Target, the C-terminal region of a Prosthecobacter GreA/GreB transcription elongation factor: MNKILYYDRVHLRALQEAELPVDERELIIQIVPNYEADVLSGRISADAPLAKAVLHRRQGDVVTVRTRDQSIPMRILDVEKSRAAG

Starting nanobody, numbered sequentially rather than by an antibody scheme: QVQLVESGGGLVQAEGSLRLSCLVSGDVLFWFALGWYRQAPGKQREFVARIKTTGKIGYADSVRGRFTISKDNSKKTLYLQMGSLQPEDTAVYYCRLNTLEAYWGQGTQVTVSS

Co-folded model of the target and the binder:
């Protein structure tokens, strides 16, 4: 029930980033199928590294988001489960 | 490559208005914040306005009530609507995108004459 699935709204905080201002270390995303992705609206492709790190995890977890050159720990602060209320 | 291209700057009389645009292009994987900064001659670059991915919007005190930040995700464009412009608003305005690192545009000059 509380595992992160597609379309859930997930609030994250980067735990360590030297170049980001302290108040710019949070993001909110939804994991979606690739054809629905729109990064500026917060919809992240399920194929992307951030989505792979977050899918099926739970609120309170620390996940590591890896790119080719970087690795950054992020805490899952809050999860709003998707509901088809429209 | 992520690129930011500002436009919409120019010369305007005091009390006038301008709308700045910033086109975000390239492979953005995720983002924390999008915003505007400015640098007047002889001064440090300063914060103007910001939208966080959380939806929170912030403004510097000097522009609150006069400037409005917004974005159109379908056009990949960040906007700054500047109203009630004063000579003190004269500066180069920069778009900034925060991801794992900060990206900056080249800047657009805004000059407010009296």
């Amino acid at each position: 029930m509380n595992k992160i699935l597609y379309y859930d709204r997930v609030h994250l905080r980067a735990l360590q980033e030297a170049e980001l201002p302290v108040d710019e270390r949070e993001l909110i995303i939804q994991i979606v199928p690739n054809y629905e992705a729109d990064v500026l609206s917060g919809r992240i492709s399920a194929d992307a590294p951030l989505a792979k790190a977050v899918l099926h995890r739970r609120q309170g977890d620390v996940v590591t988001v890896r790119t080719r050159d970087q690795s950054i720990p992020m805490r899952i602060l809050d999860v709003e489960k998707s509901r088809a209320a429209g | 490559q992520v690129q930011l291209v500002e436009s919409g700057g120019g010369l305007v009389q005091a009390e006038g208005s301008l709308r700045l645009s910033c086109l975000v292009s390239g492979d953005v994987l995720f983002w924390f914040a999008l915003g505007w900064y400015r640098q007047a001659p002889g001064k440090q670059r300063e914060f103007v306005a910001r939208i966080k991915t959380t939806g929170k919007i912030g403004y510097a005190d000097s522009v609150r009530g006069r400037f409005t930040i917004s974005k159109d995700n379908s056009k990949k464009t960040l906007y700054l609507q500047m109203g009630s412009l004063q000579p003190e608003d004269t500066a180069v305005y920069y778009c900034r995108l925060n991801t794992l690192e900060a990206y900056w545009g080249q800047g657009t000059q805004v000059t407010v004459s009296s």

The site pairs an acidic loop with hydrophobic patches. Binder R50, K52 and R96 form salt bridges with the loop's D23 or E24, and binder F32 lies alongside it. Binder F30 and W31 cover target L27, V39, L40 and L50, while binder T53 hydrogen-bonds to the backbone of target I28.

All structures and outcomes here come from computational predictions and comparisons between them, not from measurements. Each round makes substitutions in the parent, the best binder so far.

Round 1. Should I expect A33P with L34Q to boost binding?

Result: No, expect a steep decline. In the parent's CDR1, A33 rests against target E24 and L34 grazes target L40. The variant has no reliable placement on the target. Proline may distort the backbone, or glutamine may disturb hydrophobic packing.

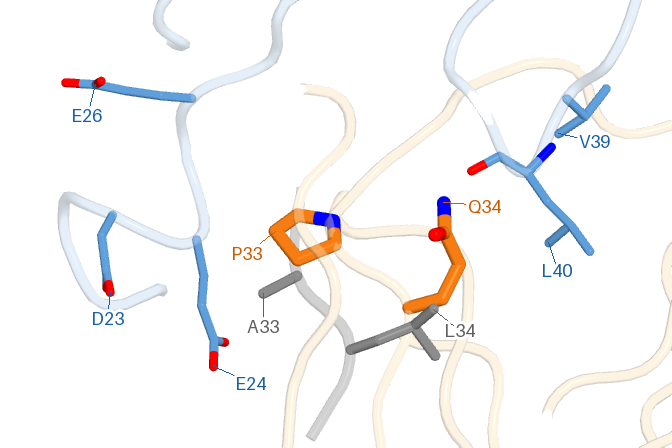
A33P and L34Q near target E24 and L40, with old side chains gray, new ones orange and target residues blue. In every panel, a dashed line is a polar contact in that particular model; the text counts only contacts that most of the models share.

Round 2. In predicted binding, is F32W with E101V an improvement or a regression?

Result: A large regression. Binder F32 fits against target A14, L20 and E24 through L27, whereas E101 in CDR3 has no stable partner. No convincing complex emerges. Tryptophan may be too bulky, though its effect is not isolated.

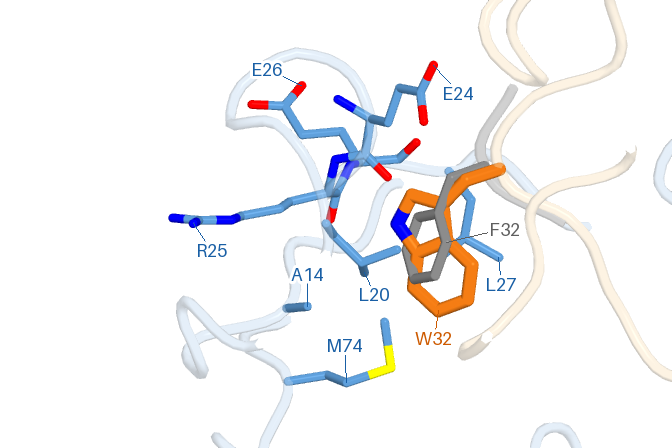
F32W among target A14, L20 and E24 through L27.

Round 3. If we make F32R, do we lose affinity?

Result: Yes, predicted affinity falls sharply, and the binding geometry becomes uncertain. Despite the target's nearby E24 and E26, a charged arginine probably replaces the ring poorly against its nonpolar L20 and L27.

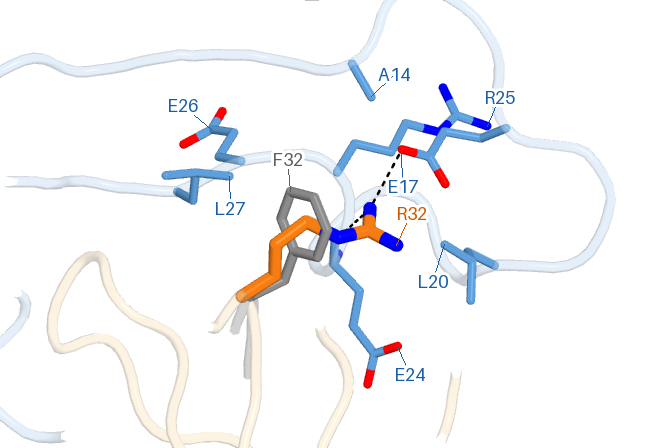
F32R near target L20, E24, E26 and L27.

Round 4. What does F32W with R96N do to the strength of the complex?

Result: It is predicted to weaken it greatly. The pair enlarges the binder's CDR1 ring and removes a CDR3 charge that paired with target E24, leaving no dependable docking. Both tryptophan variants fare badly, which suggests crowding without proving it.

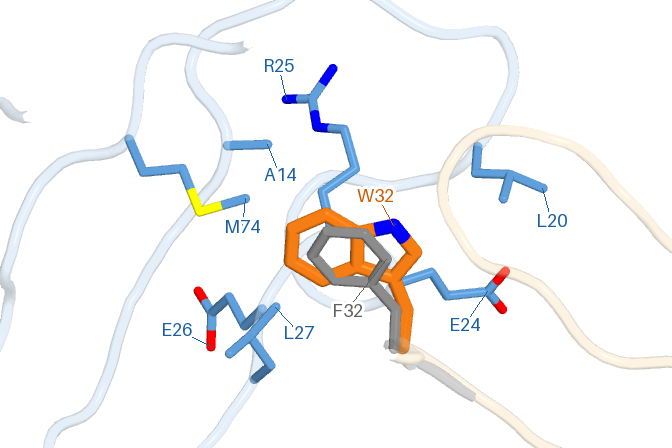
F32W beside target L20, E24 and L27.

Round 5. How would you rate F30V, R50Y and R96Q together for predicted binding?

Result: Very harmful, most likely. The binder gives up a ring that touched target L27, L50 and M74, along with both arginines that paired with target E24. No trustworthy complex remains to show which loss matters most.

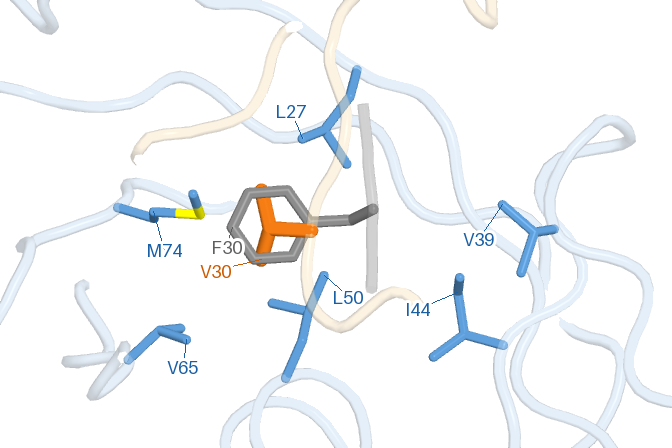
F30V near target L27, L50 and M74.

Round 6. With R96Q alone, does the binder become less sticky toward the target?

Result: No, it is predicted to be about equally sticky. The salt bridge to target E24 disappears and glutamine finds no lasting contact. That bridge seems dispensable, perhaps because binder R50 also pairs with E24. The parent stays.

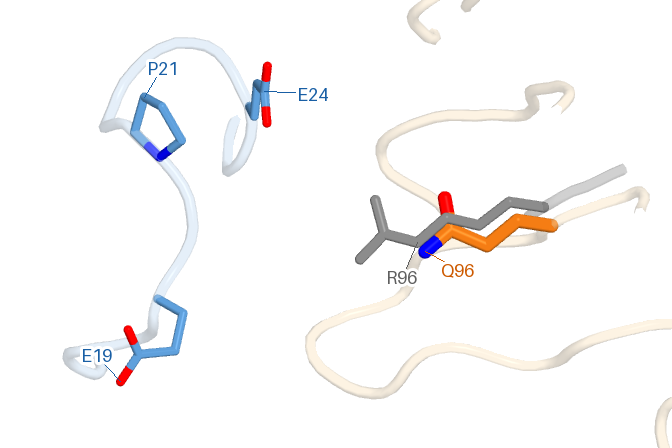
R96Q near target E19, P21 and E24.

Round 7. Should I expect L34K to boost binding?

Result: No, expect a large decline. Binder L34 only brushes target L40, so contacts do not explain why the variant cannot be placed reliably. The leucine may support the nanobody's own fold, which would also fit round 1.

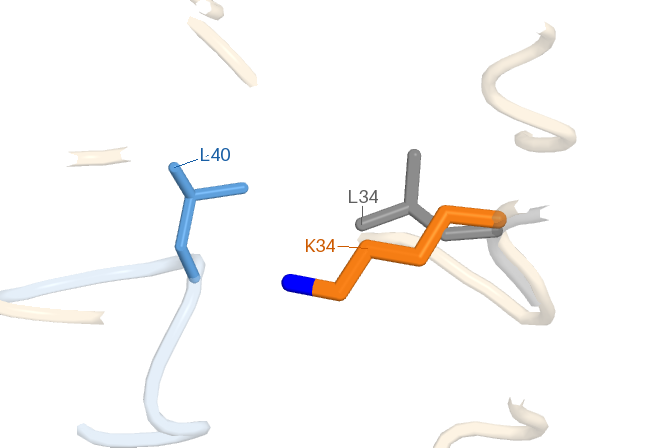
L34K near target L40.

Round 8. Is T53F with R96N an improvement or a regression in modelled binding?

Result: A severe regression, with no well-defined complex. T53 in CDR2 sits against target L27 and bonds to the backbone of target I28. A phenyl ring cannot make that side-chain bond and may not fit, although R96N could contribute.

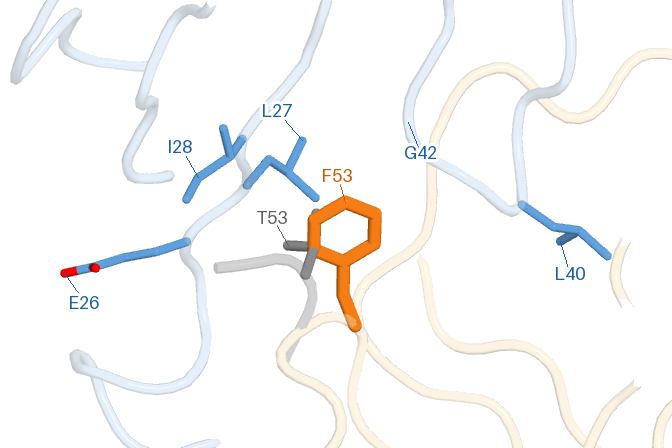
T53F beside target E26, L27 and I28.

Round 9. If we make T53S, do we lose affinity?

Result: No, we gain predicted affinity, and this variant becomes the parent. Serine keeps both the contact with target L27 and the bond to target I28. These unchanged contacts do not explain the gain, but shedding a methyl group may ease a tight fit.

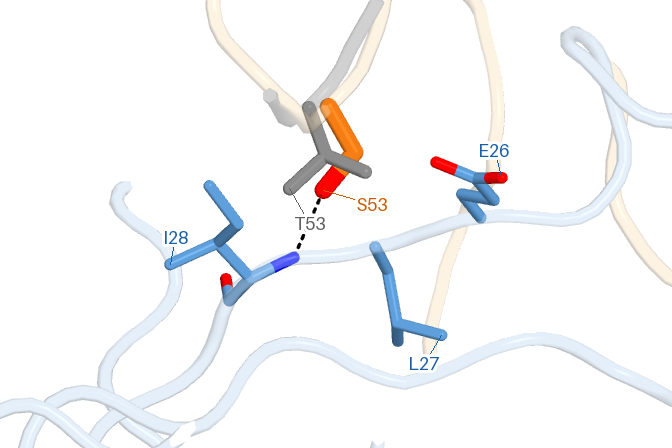
T53S beside target E26, L27 and I28.

Round 10. What does F32Y do to the computed strength of the complex?

Result: Nothing notable, so it is not kept. The ring still lies along target E24 through L27, trading contact with target A14 for packing and a hydrogen bond with target E17. The bond may only repay the cost of taking the hydroxyl out of water.

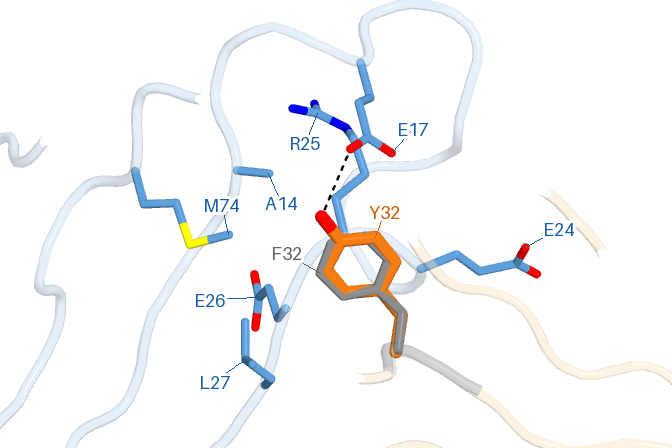
F32Y near target A14, E17 and E24 through L27.

Round 11. How would you rate F32P with K52Q for predicted binding?

Result: Harmful, most likely. Proline retains target E24 and L27 but loses A14, R25 and E26. In CDR2, glutamine replaces the salt bridge to target D23 with a bond to its backbone. Either change could be responsible, and a new bridge from binder R50 to D23 evidently does not compensate.

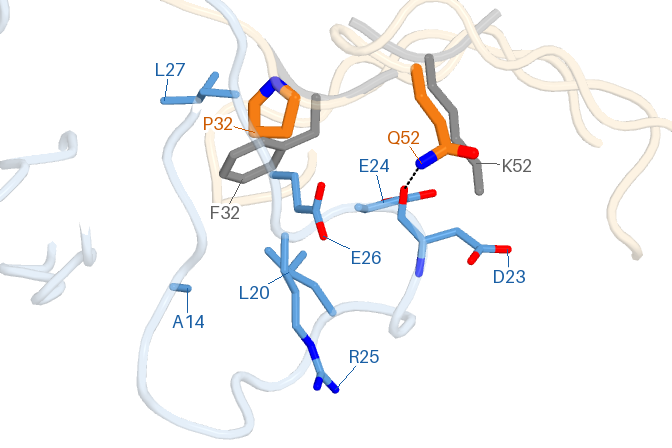
F32P and K52Q along target D23 through L27.

Round 12. With S53I, does the binder become less sticky?

Result: Yes, it is predicted to be far less sticky. Isoleucine still touches target L27, but the hydrogen bond to target I28 is gone. This position appears to need a small side chain with a hydroxyl.

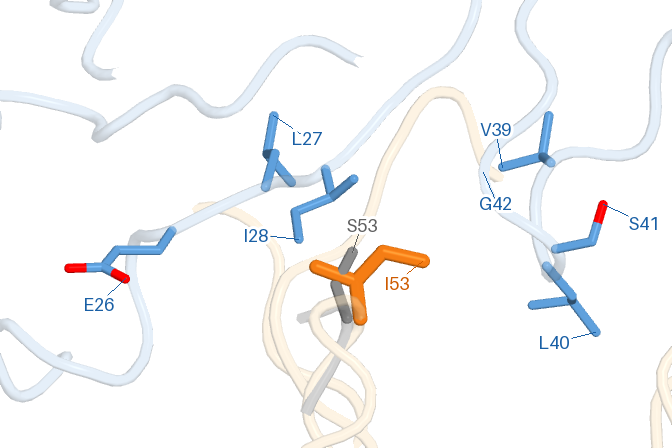
S53I near target L27, I28 and L40.

Round 13. Should I expect V28I, L29S and F32L together to boost binding?

Result: Yes, a boost is predicted, and all three CDR1 substitutions enter the parent. Binder I28 keeps the contact with target V39, binder S29 gives up target T67, and binder L32 covers a smaller patch, target R25 and E26. Elsewhere, binder F30 shifts from target M74 to V65, and binder R50 takes over from K52 in bridging to target D23. The loop may settle better, but no single substitution can be credited.

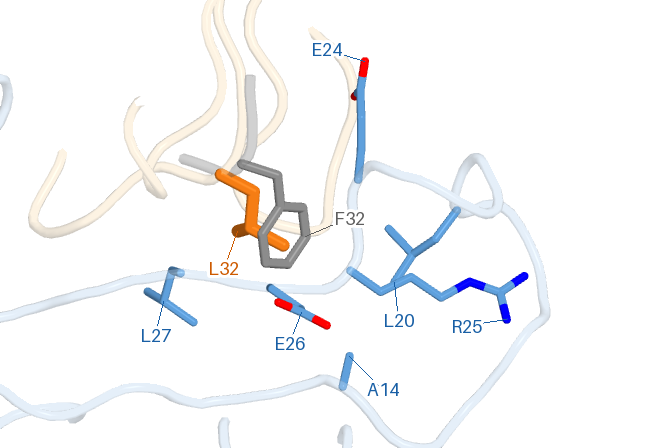
F32L beside target E24, R25, E26 and L27.

Round 14. In predicted binding, is the S29Y, S53T and L100Y variant an improvement or a regression?

Result: A major regression. Binder Y29, like the serine, hardly reaches the target. Threonine at 53 lacks the bond to target I28 this time, and Y100 in CDR3 keeps target L20, T67 and I72 but loses V65. Reversing round 9 plausibly contributes, as may the added bulk.

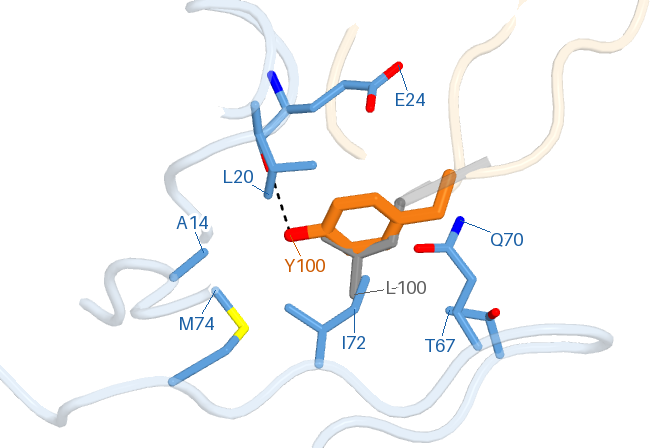
L100Y near target L20, T67 and I72.

Round 15. If we make A33R, do we lose affinity?

Result: Yes, computed affinity falls a long way. Alanine simply rested on target E24; arginine adds a salt bridge to it and reaches target L20. However, binder R50 loses its bridge to target D23, and binder F30 and L32 shift partners. The long side chain may displace its neighbours.

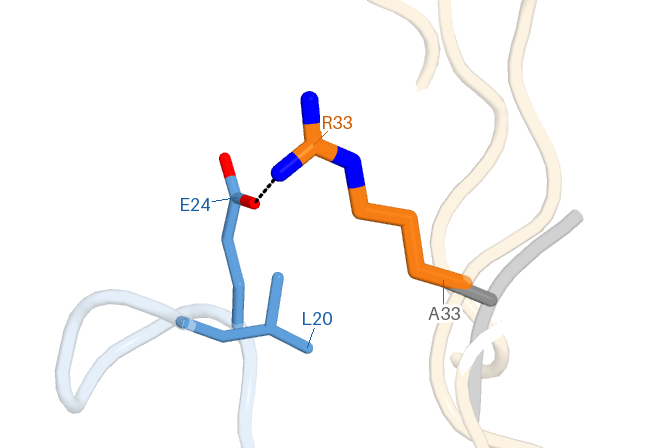
A33R beside target L20 and E24.

Round 16. What does T99I with L100G do to the strength of the complex?

Result: It is predicted to strengthen it, and both substitutions are kept. Binder position 99 goes from no stable contact to skimming target T67. Glycine surrenders leucine's packing against target L20, V65, T67 and I72, but its backbone bonds to target Q70. Binder F30 now reaches target T67 and binder L32 reaches target L20, so less bulk may let the loops sit closer, though the two substitutions are not tested separately.

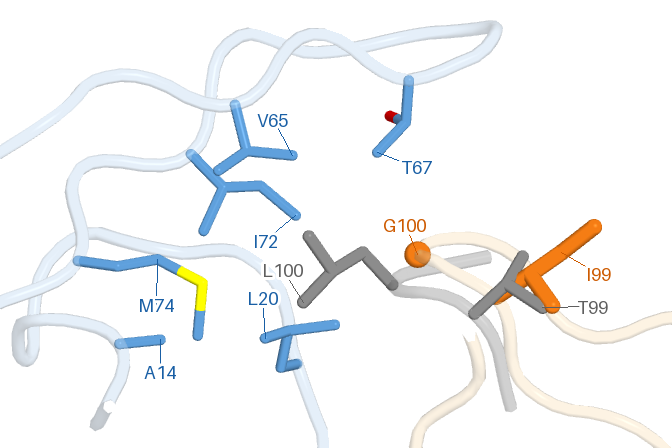
T99I and L100G near target L20, V65, T67 and I72.

The best design overall carries V28I, L29S, F32L, T53S, T99I and L100G, and is predicted to bind far better than the start, with a confidently modelled interface: QVQLVESGGGLVQAEGSLRLSCLVSGDISFWLALGWYRQAPGKQREFVARIKSTGKIGYADSVRGRFTISKDNSKKTLYLQMGSLQPEDTAVYYCRLNIGEAYWGQGTQVTVSS

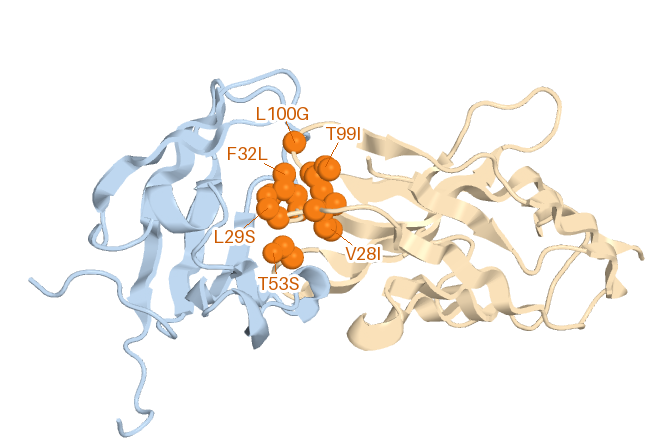
The whole final complex, with the target pale blue, the binder pale orange and side chains that differ from the start as orange spheres.

Against this target, the predictions favor a hydrophobic CDR1 face beside a positively charged CDR2. Binder F30 covers target L27, L50, V65 and T67, while binder W31, never varied, holds target V39 and L40. Binder R50 and K52 meet the acidic loop at D23 and E24, where the additional charge of binder R96 appears optional.

The clearest preference is at binder position 53, for a small serine that bonds to the backbone of target I28. Position 32 accepts phenylalanine or tyrosine, and leucine does well alongside binder I28 and S29. In CDR3, I99 with G100 is favored as a pair, in a loop that hydrogen-bonds along target T67 through Q70.

The predictions argue against large hydrophobic residues at binder position 53, arginine at 32 or 33, lysine at 34 and, less certainly, tryptophan or proline at 32. They seem to reward a close fit more than an extra salt bridge or a bigger side chain.